Researcher: A tryptophan on one of the target's helices stands out in this site, which also spans strands and loops. The target is a START-like domain-containing protein from Bacteroidales, possibly one domain of it, and the design is an 80-residue helical minibinder.

Target sequence: MNKKMLTIEYPIRNASISVLWNSVGTALGLSEWFADVVTVAGNEYTFAWDDNEQTAILIDKKPNSFIRFQWAEDMNATAFFEIKISKEAITRGITLVVTDFANPDEMDDLKLLWDKQINELKRKIGI

Starting binder: MSEEEIFEELVYRIYRIAMKMLLPVAKEVQDRLAASGIFNEETVEAVERIYRIVSSILRDLKNALMEEVREFFREERERQ

Predicted complex (target, then binder):
Amino acid sequence: MNKKMLTIEYPIRNASISVLWNSVGTALGLSEWFADVVTVAGNEYTFAWDDNEQTAILIDKKPNSFIRFQWAEDMNATAFFEIKISKEAITRGITLVVTDFANPDEMDDLKLLWDKQINELKRKIGI
Amino acid sequence: MSEEEIFEELVYRIYRIAMKMLLPVAKEVQDRLAASGIFNEETVEAVERIYRIVSSILRDLKNALMEEVREFFREERERQ
């Protein structure tokens, strides 16, 4: 069963690119909204929640632009998740663009999860 | 739950406590740097590097303690 790509755009108001990057591109920042605990060893990120722990591999990152991970359990697949900061050429507006992968019957749940997580991010940075 | 599993769970819980204590300390350092006017990308990156180093040490300590627990019970089984 092949996972399908989901892309979600979150328009961001009242936050600079550097503030957003500090929240999405650092282990400390991610531990404020994405997971309860984030540890990093080399390119291996471990995210912990109450009674769960999952490891992801950092695939690539560019400061103030994007950070891309692959869950360790997805190593033999093309699935990844990515958080990208995008600035619209015409409006100059800032958007967080989330890309993730899920089985077709899990797509709605995944979107609801990201909606919840991005709302938590907004709350933590005061927007 | 076996005695071994109880001790492993305790080690994990102590680790989680240590990690949860680290987060507000790191944020306090960031906040104090910001209040003193030296909050910039370089200081944010420096705090992030220190956070990553300390958290990595705590995770390594947790793993080492887990191995010590497993060795202890392995030795106890061999004596019986």

What kind of evidence do we have?

Modeller: Every structure is computed, and each effect comes from comparing predicted interfaces, with nothing measured. Each step is judged against the current lead, the best design up to that point.

Researcher: Take tyrosine in place of Arg16, on the binder's first helix. The arginine forms a salt bridge with target Asp36 and hydrogen bonds to the backbone of Trp49 and Asp50. What happens?

Modeller: Predicted affinity holds level, so the starting design stays. Tyrosine hydrogen bonds to target Asp36 and the Asp50 backbone, and lies against both residues and Val37. That packing may offset the lost salt bridge.

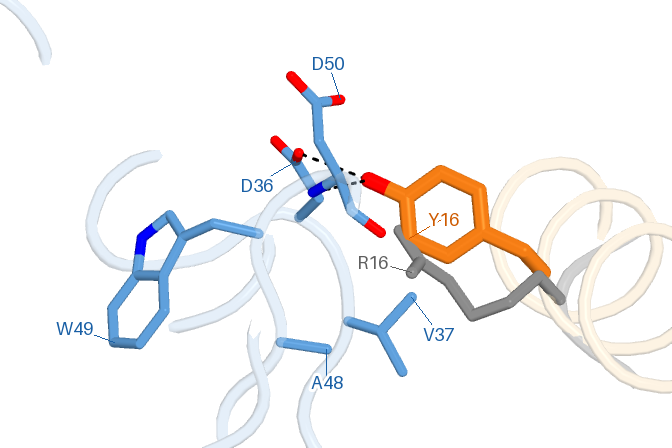
Tyrosine in place of binder Arg16 near target Asp36, Val37 and Asp50, with the old side chain gray, the new one orange and target residues blue. Each close-up shows one of several predicted models, with close polar atoms joined by dashes; some don't hold up in repeat predictions, and the text doesn't count them.

Researcher: What about asparagine in place of Lys27, which rests against target Glu32 from the same helix?

Modeller: That is expected to hurt, and the model cannot place the binder reliably. Asparagine is shorter, uncharged and less suited to helices, so it may lose a useful reach toward the acid.

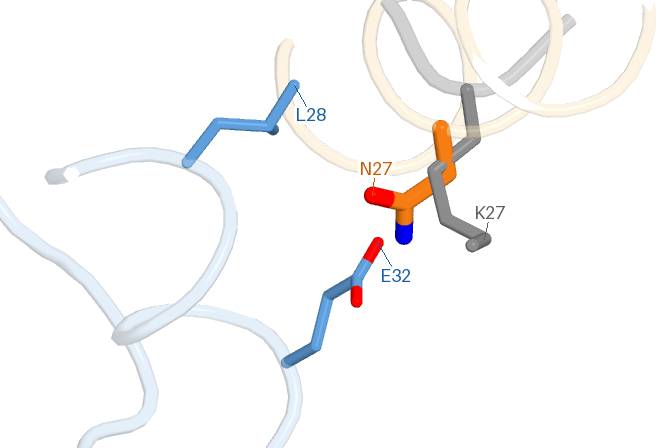
Asparagine in place of binder Lys27, with target Leu28 and Glu32.

Researcher: And lysine in place of Arg16, the partner of target Asp36?

Modeller: The two are about equal by the score, and the lead is unchanged. Lysine only grazes target Trp49 and Asp50, while binder Arg52 gains a hydrogen bond to the target's Gly42 backbone. The salt bridge appears dispensable in this design.

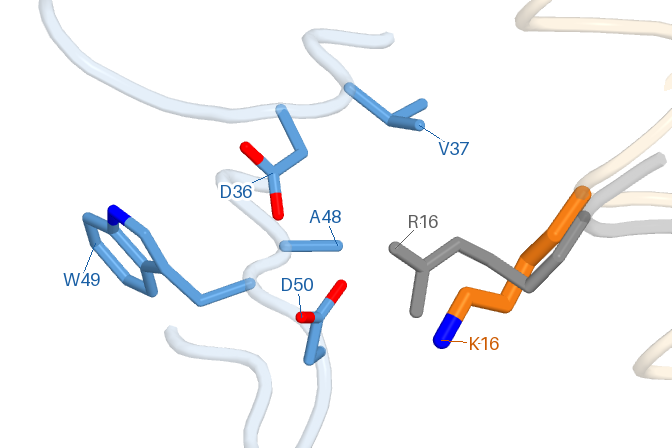
Lysine in place of binder Arg16, with target Asp36, Trp49 and Asp50.

Researcher: On the binder's second helix, Glu48 sits against target Thr26 and Ala27 and hydrogen bonds to the backbone of Ala27 and Leu28. How does proline in place of Glu48 fare?

Modeller: It is less likely to bind, by the model, and no dependable arrangement emerges. Proline cannot accept those hydrogen bonds with its side chain, and it may also distort the helix.

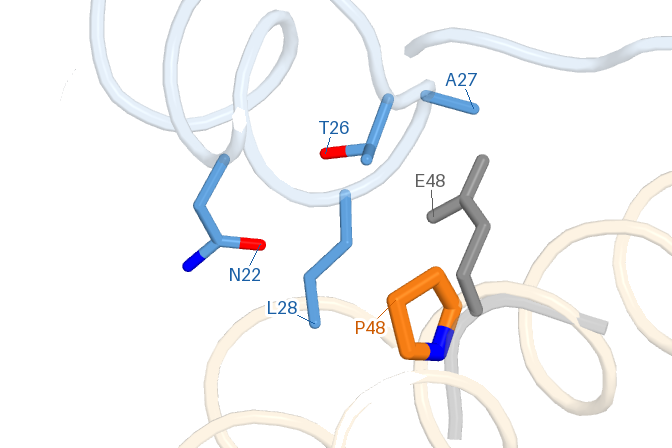
Proline in place of binder Glu48, overlaid on the earlier pose, with target Thr26, Ala27 and Leu28.

Researcher: Now tyrosine in place of Arg16, together with glutamine in place of Arg52. Arg16 pairs with target Asp36, while Arg52, on the second helix, touches target Val40 and lies near Lys61.

Modeller: Predicted affinity rises, and this becomes the current lead. Tyr16 again bonds to target Asp36 and the Asp50 backbone. Gln52 keeps the Val40 contact without putting a positive charge near Lys61. Tyrosine alone makes no difference, so relief of that repulsion is a plausible cause, although glutamine may need the tyrosine alongside it.

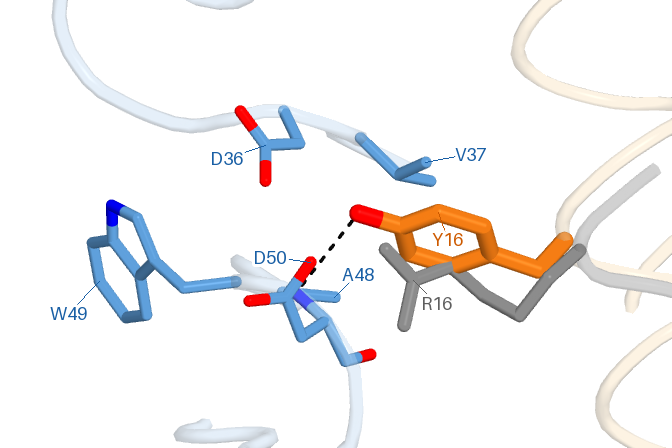
Tyrosine in place of binder Arg16 in the double mutant, with target Asp36, Val37 and Asp50.

Researcher: What does lysine in place of Glu48 do, where the glutamate bonds to the backbone of target Ala27 and Leu28?

Modeller: Predicted affinity falls sharply, and the binder's position becomes uncertain. Backbone NH groups at the start of a helix welcome a carboxylate. Neither lysine nor proline offers one, which could explain both results.

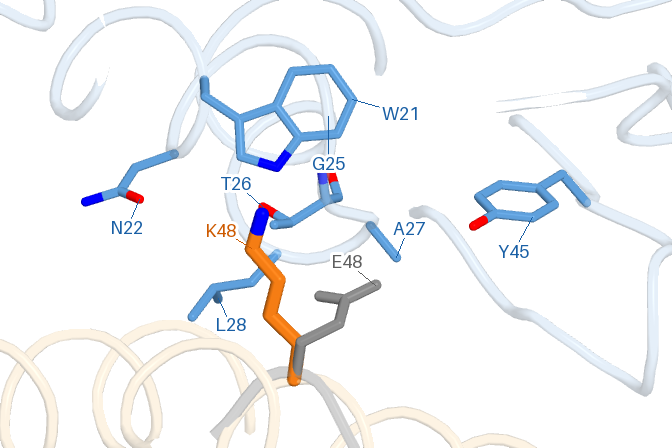
Lysine in place of binder Glu48, overlaid on the earlier pose, with target Thr26, Ala27 and Leu28.

Researcher: Consider aspartate in place of Glu9, a first-helix residue close to the like charge of target Asp51.

Modeller: It is expected neither to help nor to hurt, so Glu9 stays. Aspartate has no lasting contact with the target. Binder Tyr15 and Arg59 pick up contacts with target Thr39, without a net benefit.

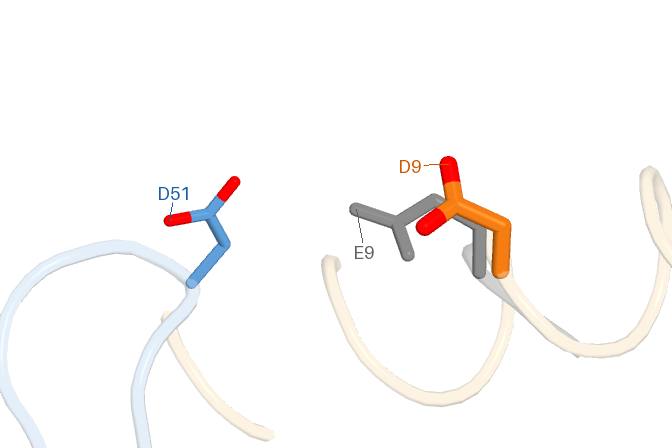
Aspartate in place of binder Glu9, with target Asp51.

Researcher: How about tryptophan in place of Arg59, which hydrogen bonds to target Thr46 from the second helix?

Modeller: That design is superior by the score and takes over as the current lead. The indole lies on target Thr39 and Thr46, and threonines on a strand surface can support a broad ring, which may be the advantage. Binder Tyr15 also bonds to Thr39, and binder Lys20 meets target Val37.

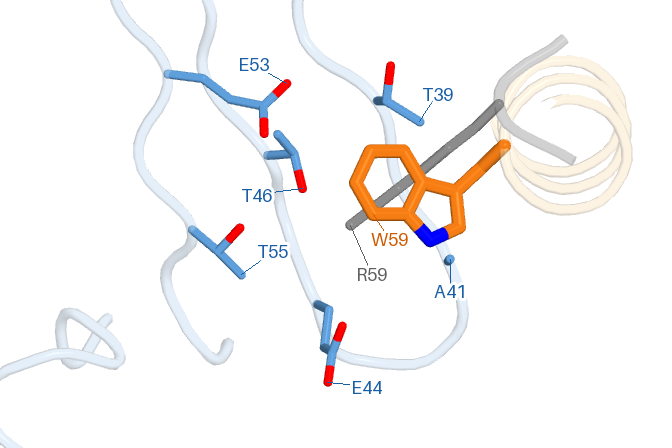
Tryptophan in place of binder Arg59, with target Thr39 and Thr46.

Researcher: Next is leucine in place of Glu41, early in the second helix. The glutamate only brushes target Asn64.

Modeller: This one is more likely to bind, by the model, and is carried forward. Leucine nestles against Pro63 and Asn64 in a target loop, where the proline ring probably suits a nonpolar neighbor. Binder Phe39 gains contact with target Ser18 and Val19, and binder Gln30 bonds to target Asn22, though binder Tyr16 leaves target Ala48.

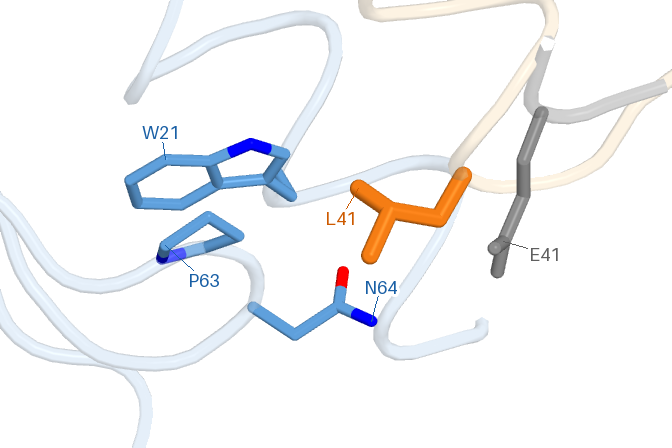
Leucine in place of binder Glu41, with target Trp21, Pro63 and Asn64.

Researcher: Suppose we pair methionine in place of Tyr12 with valine in place of Leu41. Tyr12, on the first helix, touches and hydrogen bonds to target Glu53, and Leu41 covers target Pro63 and Asn64.

Modeller: The pair is expected to hurt and is dropped. Valine still reaches both loop residues, but methionine finds no stable partner. Binder Tyr16 picks up a bond to Glu53, while binder Ser55 loses its packing on target Thr39. Losing Tyr12 may be the cost, but the two mutations cannot be separated here.

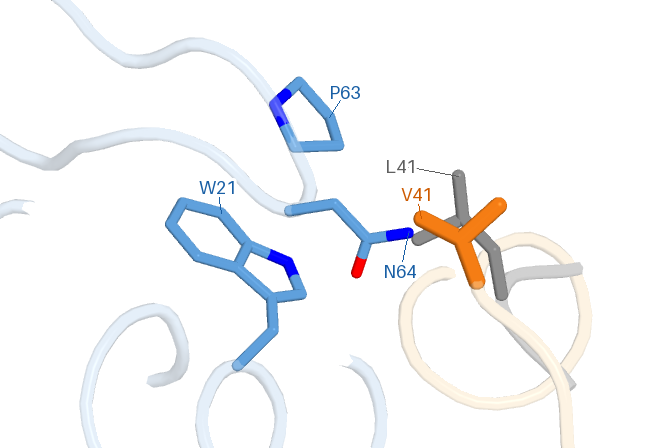
Valine in place of binder Leu41, with target Trp21, Pro63 and Asn64.

Researcher: What follows from lysine in place of Trp59, the ring over target Thr39 and Thr46?

Modeller: It is far inferior by the score. Lysine hardly reaches either threonine. Binder Phe39 loses target Ser18 and Val19, and binder Gln52 loses a hydrogen bond to target Tyr45. A thin, flexible chain seems a poor substitute for the ring.

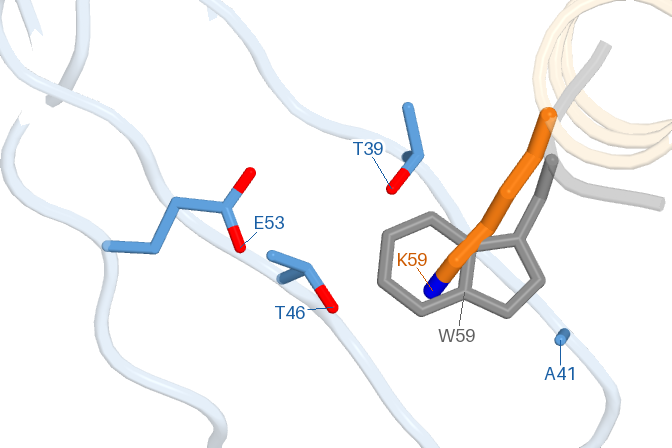
Lysine in place of binder Trp59, with target Thr39 and Thr46.

Researcher: And phenylalanine in place of Tyr16? In this lead, the tyrosine leans on target Val37 and bonds to the Asp50 backbone.

Modeller: Predicted affinity falls, so tyrosine remains. Phenylalanine only skims target Ala48 and Asp50. The hydroxyl may be what holds an aromatic ring in position on this polar patch.

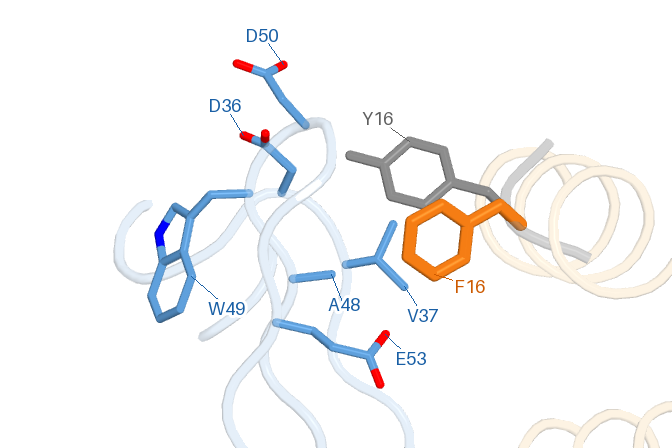
Phenylalanine in place of binder Tyr16, with target Val37, Ala48 and Asp50.

Researcher: Val44, on the binder's second helix, touches target Asn22. What of isoleucine in place of Val44?

Modeller: It is expected to help, and it joins the current lead. Isoleucine touches the same Asn22, so the contacts do not explain the gain. Its extra carbon may fill the space better, or it may suit the helix more than valine does.

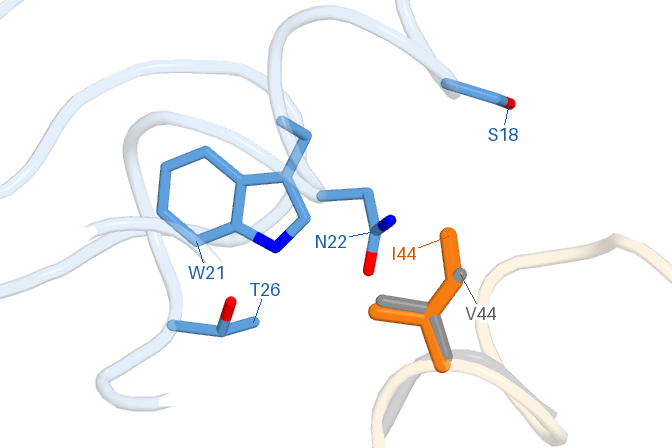
Isoleucine in place of binder Val44, with target Ser18, Trp21, Asn22 and Thr26.

Researcher: With Ile44 present, how does lysine in place of Trp59 fare? The tryptophan still covers target Thr39 and Thr46.

Modeller: It is less likely to bind, by the model. Lysine keeps no consistent contact. Binder Tyr15 and Ser55 lose contacts with target Thr39, and binder Gln52 loses its bond to target Tyr45, suggesting that the ring steadies its neighbors too.

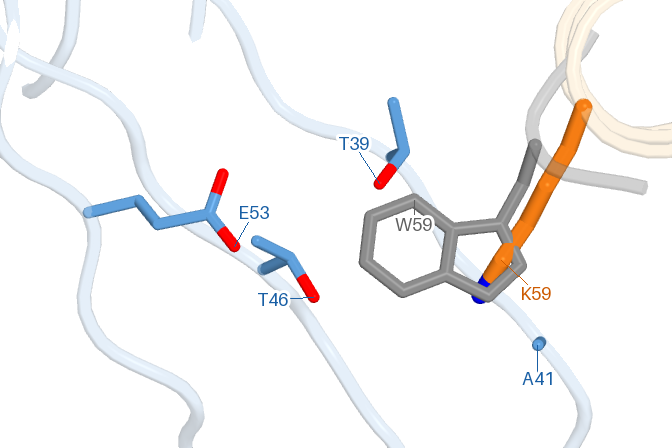
Lysine in place of binder Trp59 in the Ile44 design, with target Thr39 and Thr46.

Researcher: On that same lead, take phenylalanine in place of Tyr16. Here tyrosine bonds to target Asp36 and the Asp50 backbone, and touches Val37.

Modeller: The variant is inferior by the score. Phenylalanine keeps the Val37 contact but can make neither hydrogen bond. Since arginine and lysine roughly match tyrosine in the starting design, the position may simply prefer a polar tip.

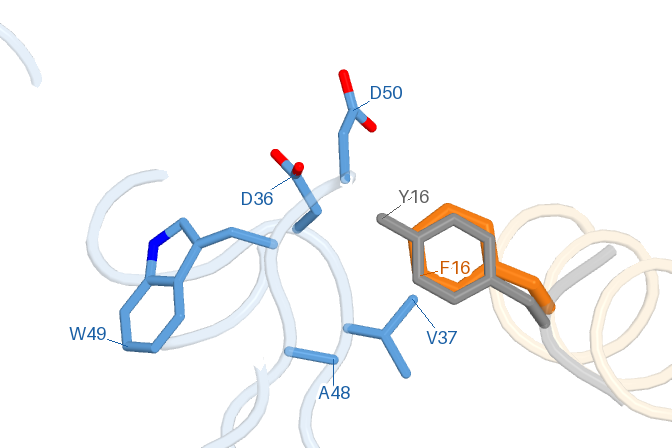
Phenylalanine in place of binder Tyr16 in the Ile44 design, with target Asp36, Val37 and Asp50.

Researcher: What if phenylalanine in place of Tyr16 comes with lysine in place of Trp59? That changes the contacts with target Asp36, Val37 and Asp50, and with both threonines.

Modeller: Predicted affinity falls, as it does for each alone, and the lead stands. Phenylalanine lies against target Asp36, Val37 and Trp49, while lysine scarcely meets the threonines. Binder Leu23 gains target Leu28 and Glu32, but that apparently cannot replace the lost hydrogen bonds and ring packing.

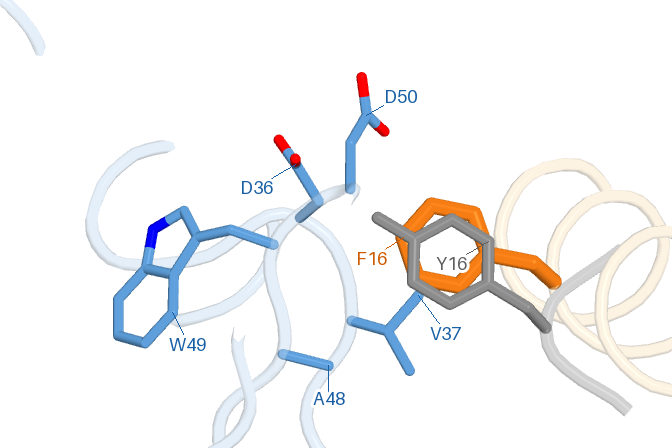
Phenylalanine in place of binder Tyr16 in the double mutant, with target Asp36, Val37 and Trp49.

Researcher: Then leucine in place of Tyr12, with arginine in place of Ser55? Tyr12 bonds to target Glu53. Ser55, on the second helix, touches target Thr39 and bonds to the Val40 backbone.

Modeller: Together they are expected to hurt badly, and the model finds no trustworthy pose. Leucine cannot bond to Glu53, and arginine may be too bulky where serine fits against the strand. Either or both could be responsible.

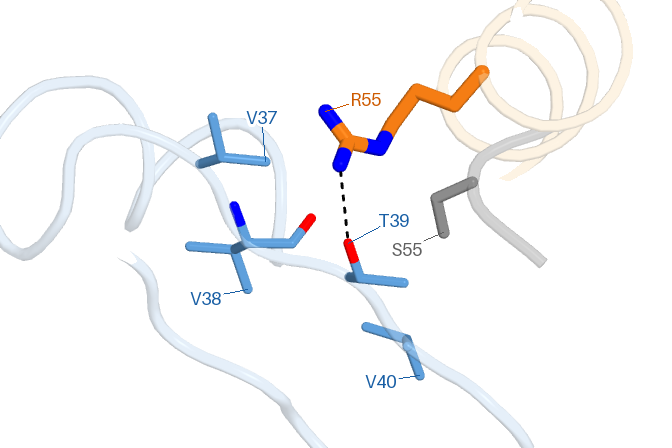
Arginine in place of binder Ser55, with target Val38, Thr39 and Val40.

Researcher: Which design is best overall?

Modeller: The one carrying Tyr16, Leu41, Ile44, Gln52 and Trp59. It is far more likely to bind than the starting design, by the model, and its interface is predicted with confidence.

Its sequence is: MSEEEIFEELVYRIYYIAMKMLLPVAKEVQDRLAASGIFNLETIEAVERIYQIVSSILWDLKNALMEEVREFFREERERQ

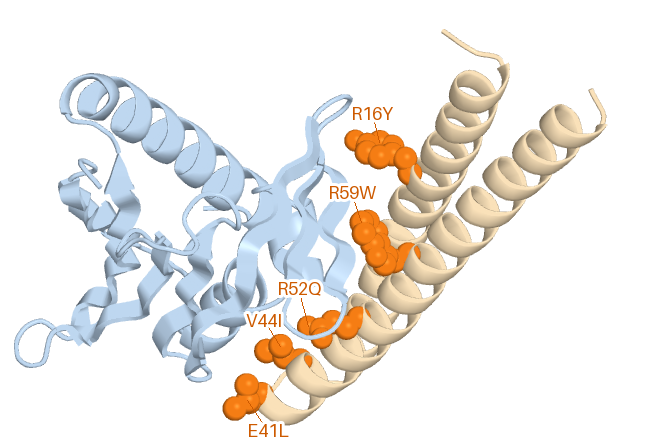
The whole final complex, with the target pale blue, the binder pale orange and the side chains that differ from the start as orange spheres.

Researcher: So what does this target want from a binder?

Modeller: Along the target's strands, the predictions favor binder Trp59 over Thr39 and Thr46, a polar-tipped residue such as Tyr16 beside Asp36 and Asp50, and neutral Gln52 by Val40 and Tyr45. They also favor keeping binder Tyr12 at Glu53 and the small Ser55 at Val40, though those are changed only in pairs.

Around the target's helices and loops, they favor binder Glu48 bonding to the Ala27 and Leu28 backbone, Lys27 reaching Glu32, and nonpolar Ile44 and Leu41 against Asn22 and Pro63. Binder Tyr15, Met19, Phe39 and Tyr51 add contacts, but their importance is untested.

On the binder, the predictions argue against proline or lysine at 48, lysine at 59, asparagine at 27 and phenylalanine at 16. More tentatively, they discourage a positive charge at 52, a bulky residue at 55 and a purely nonpolar one at 12.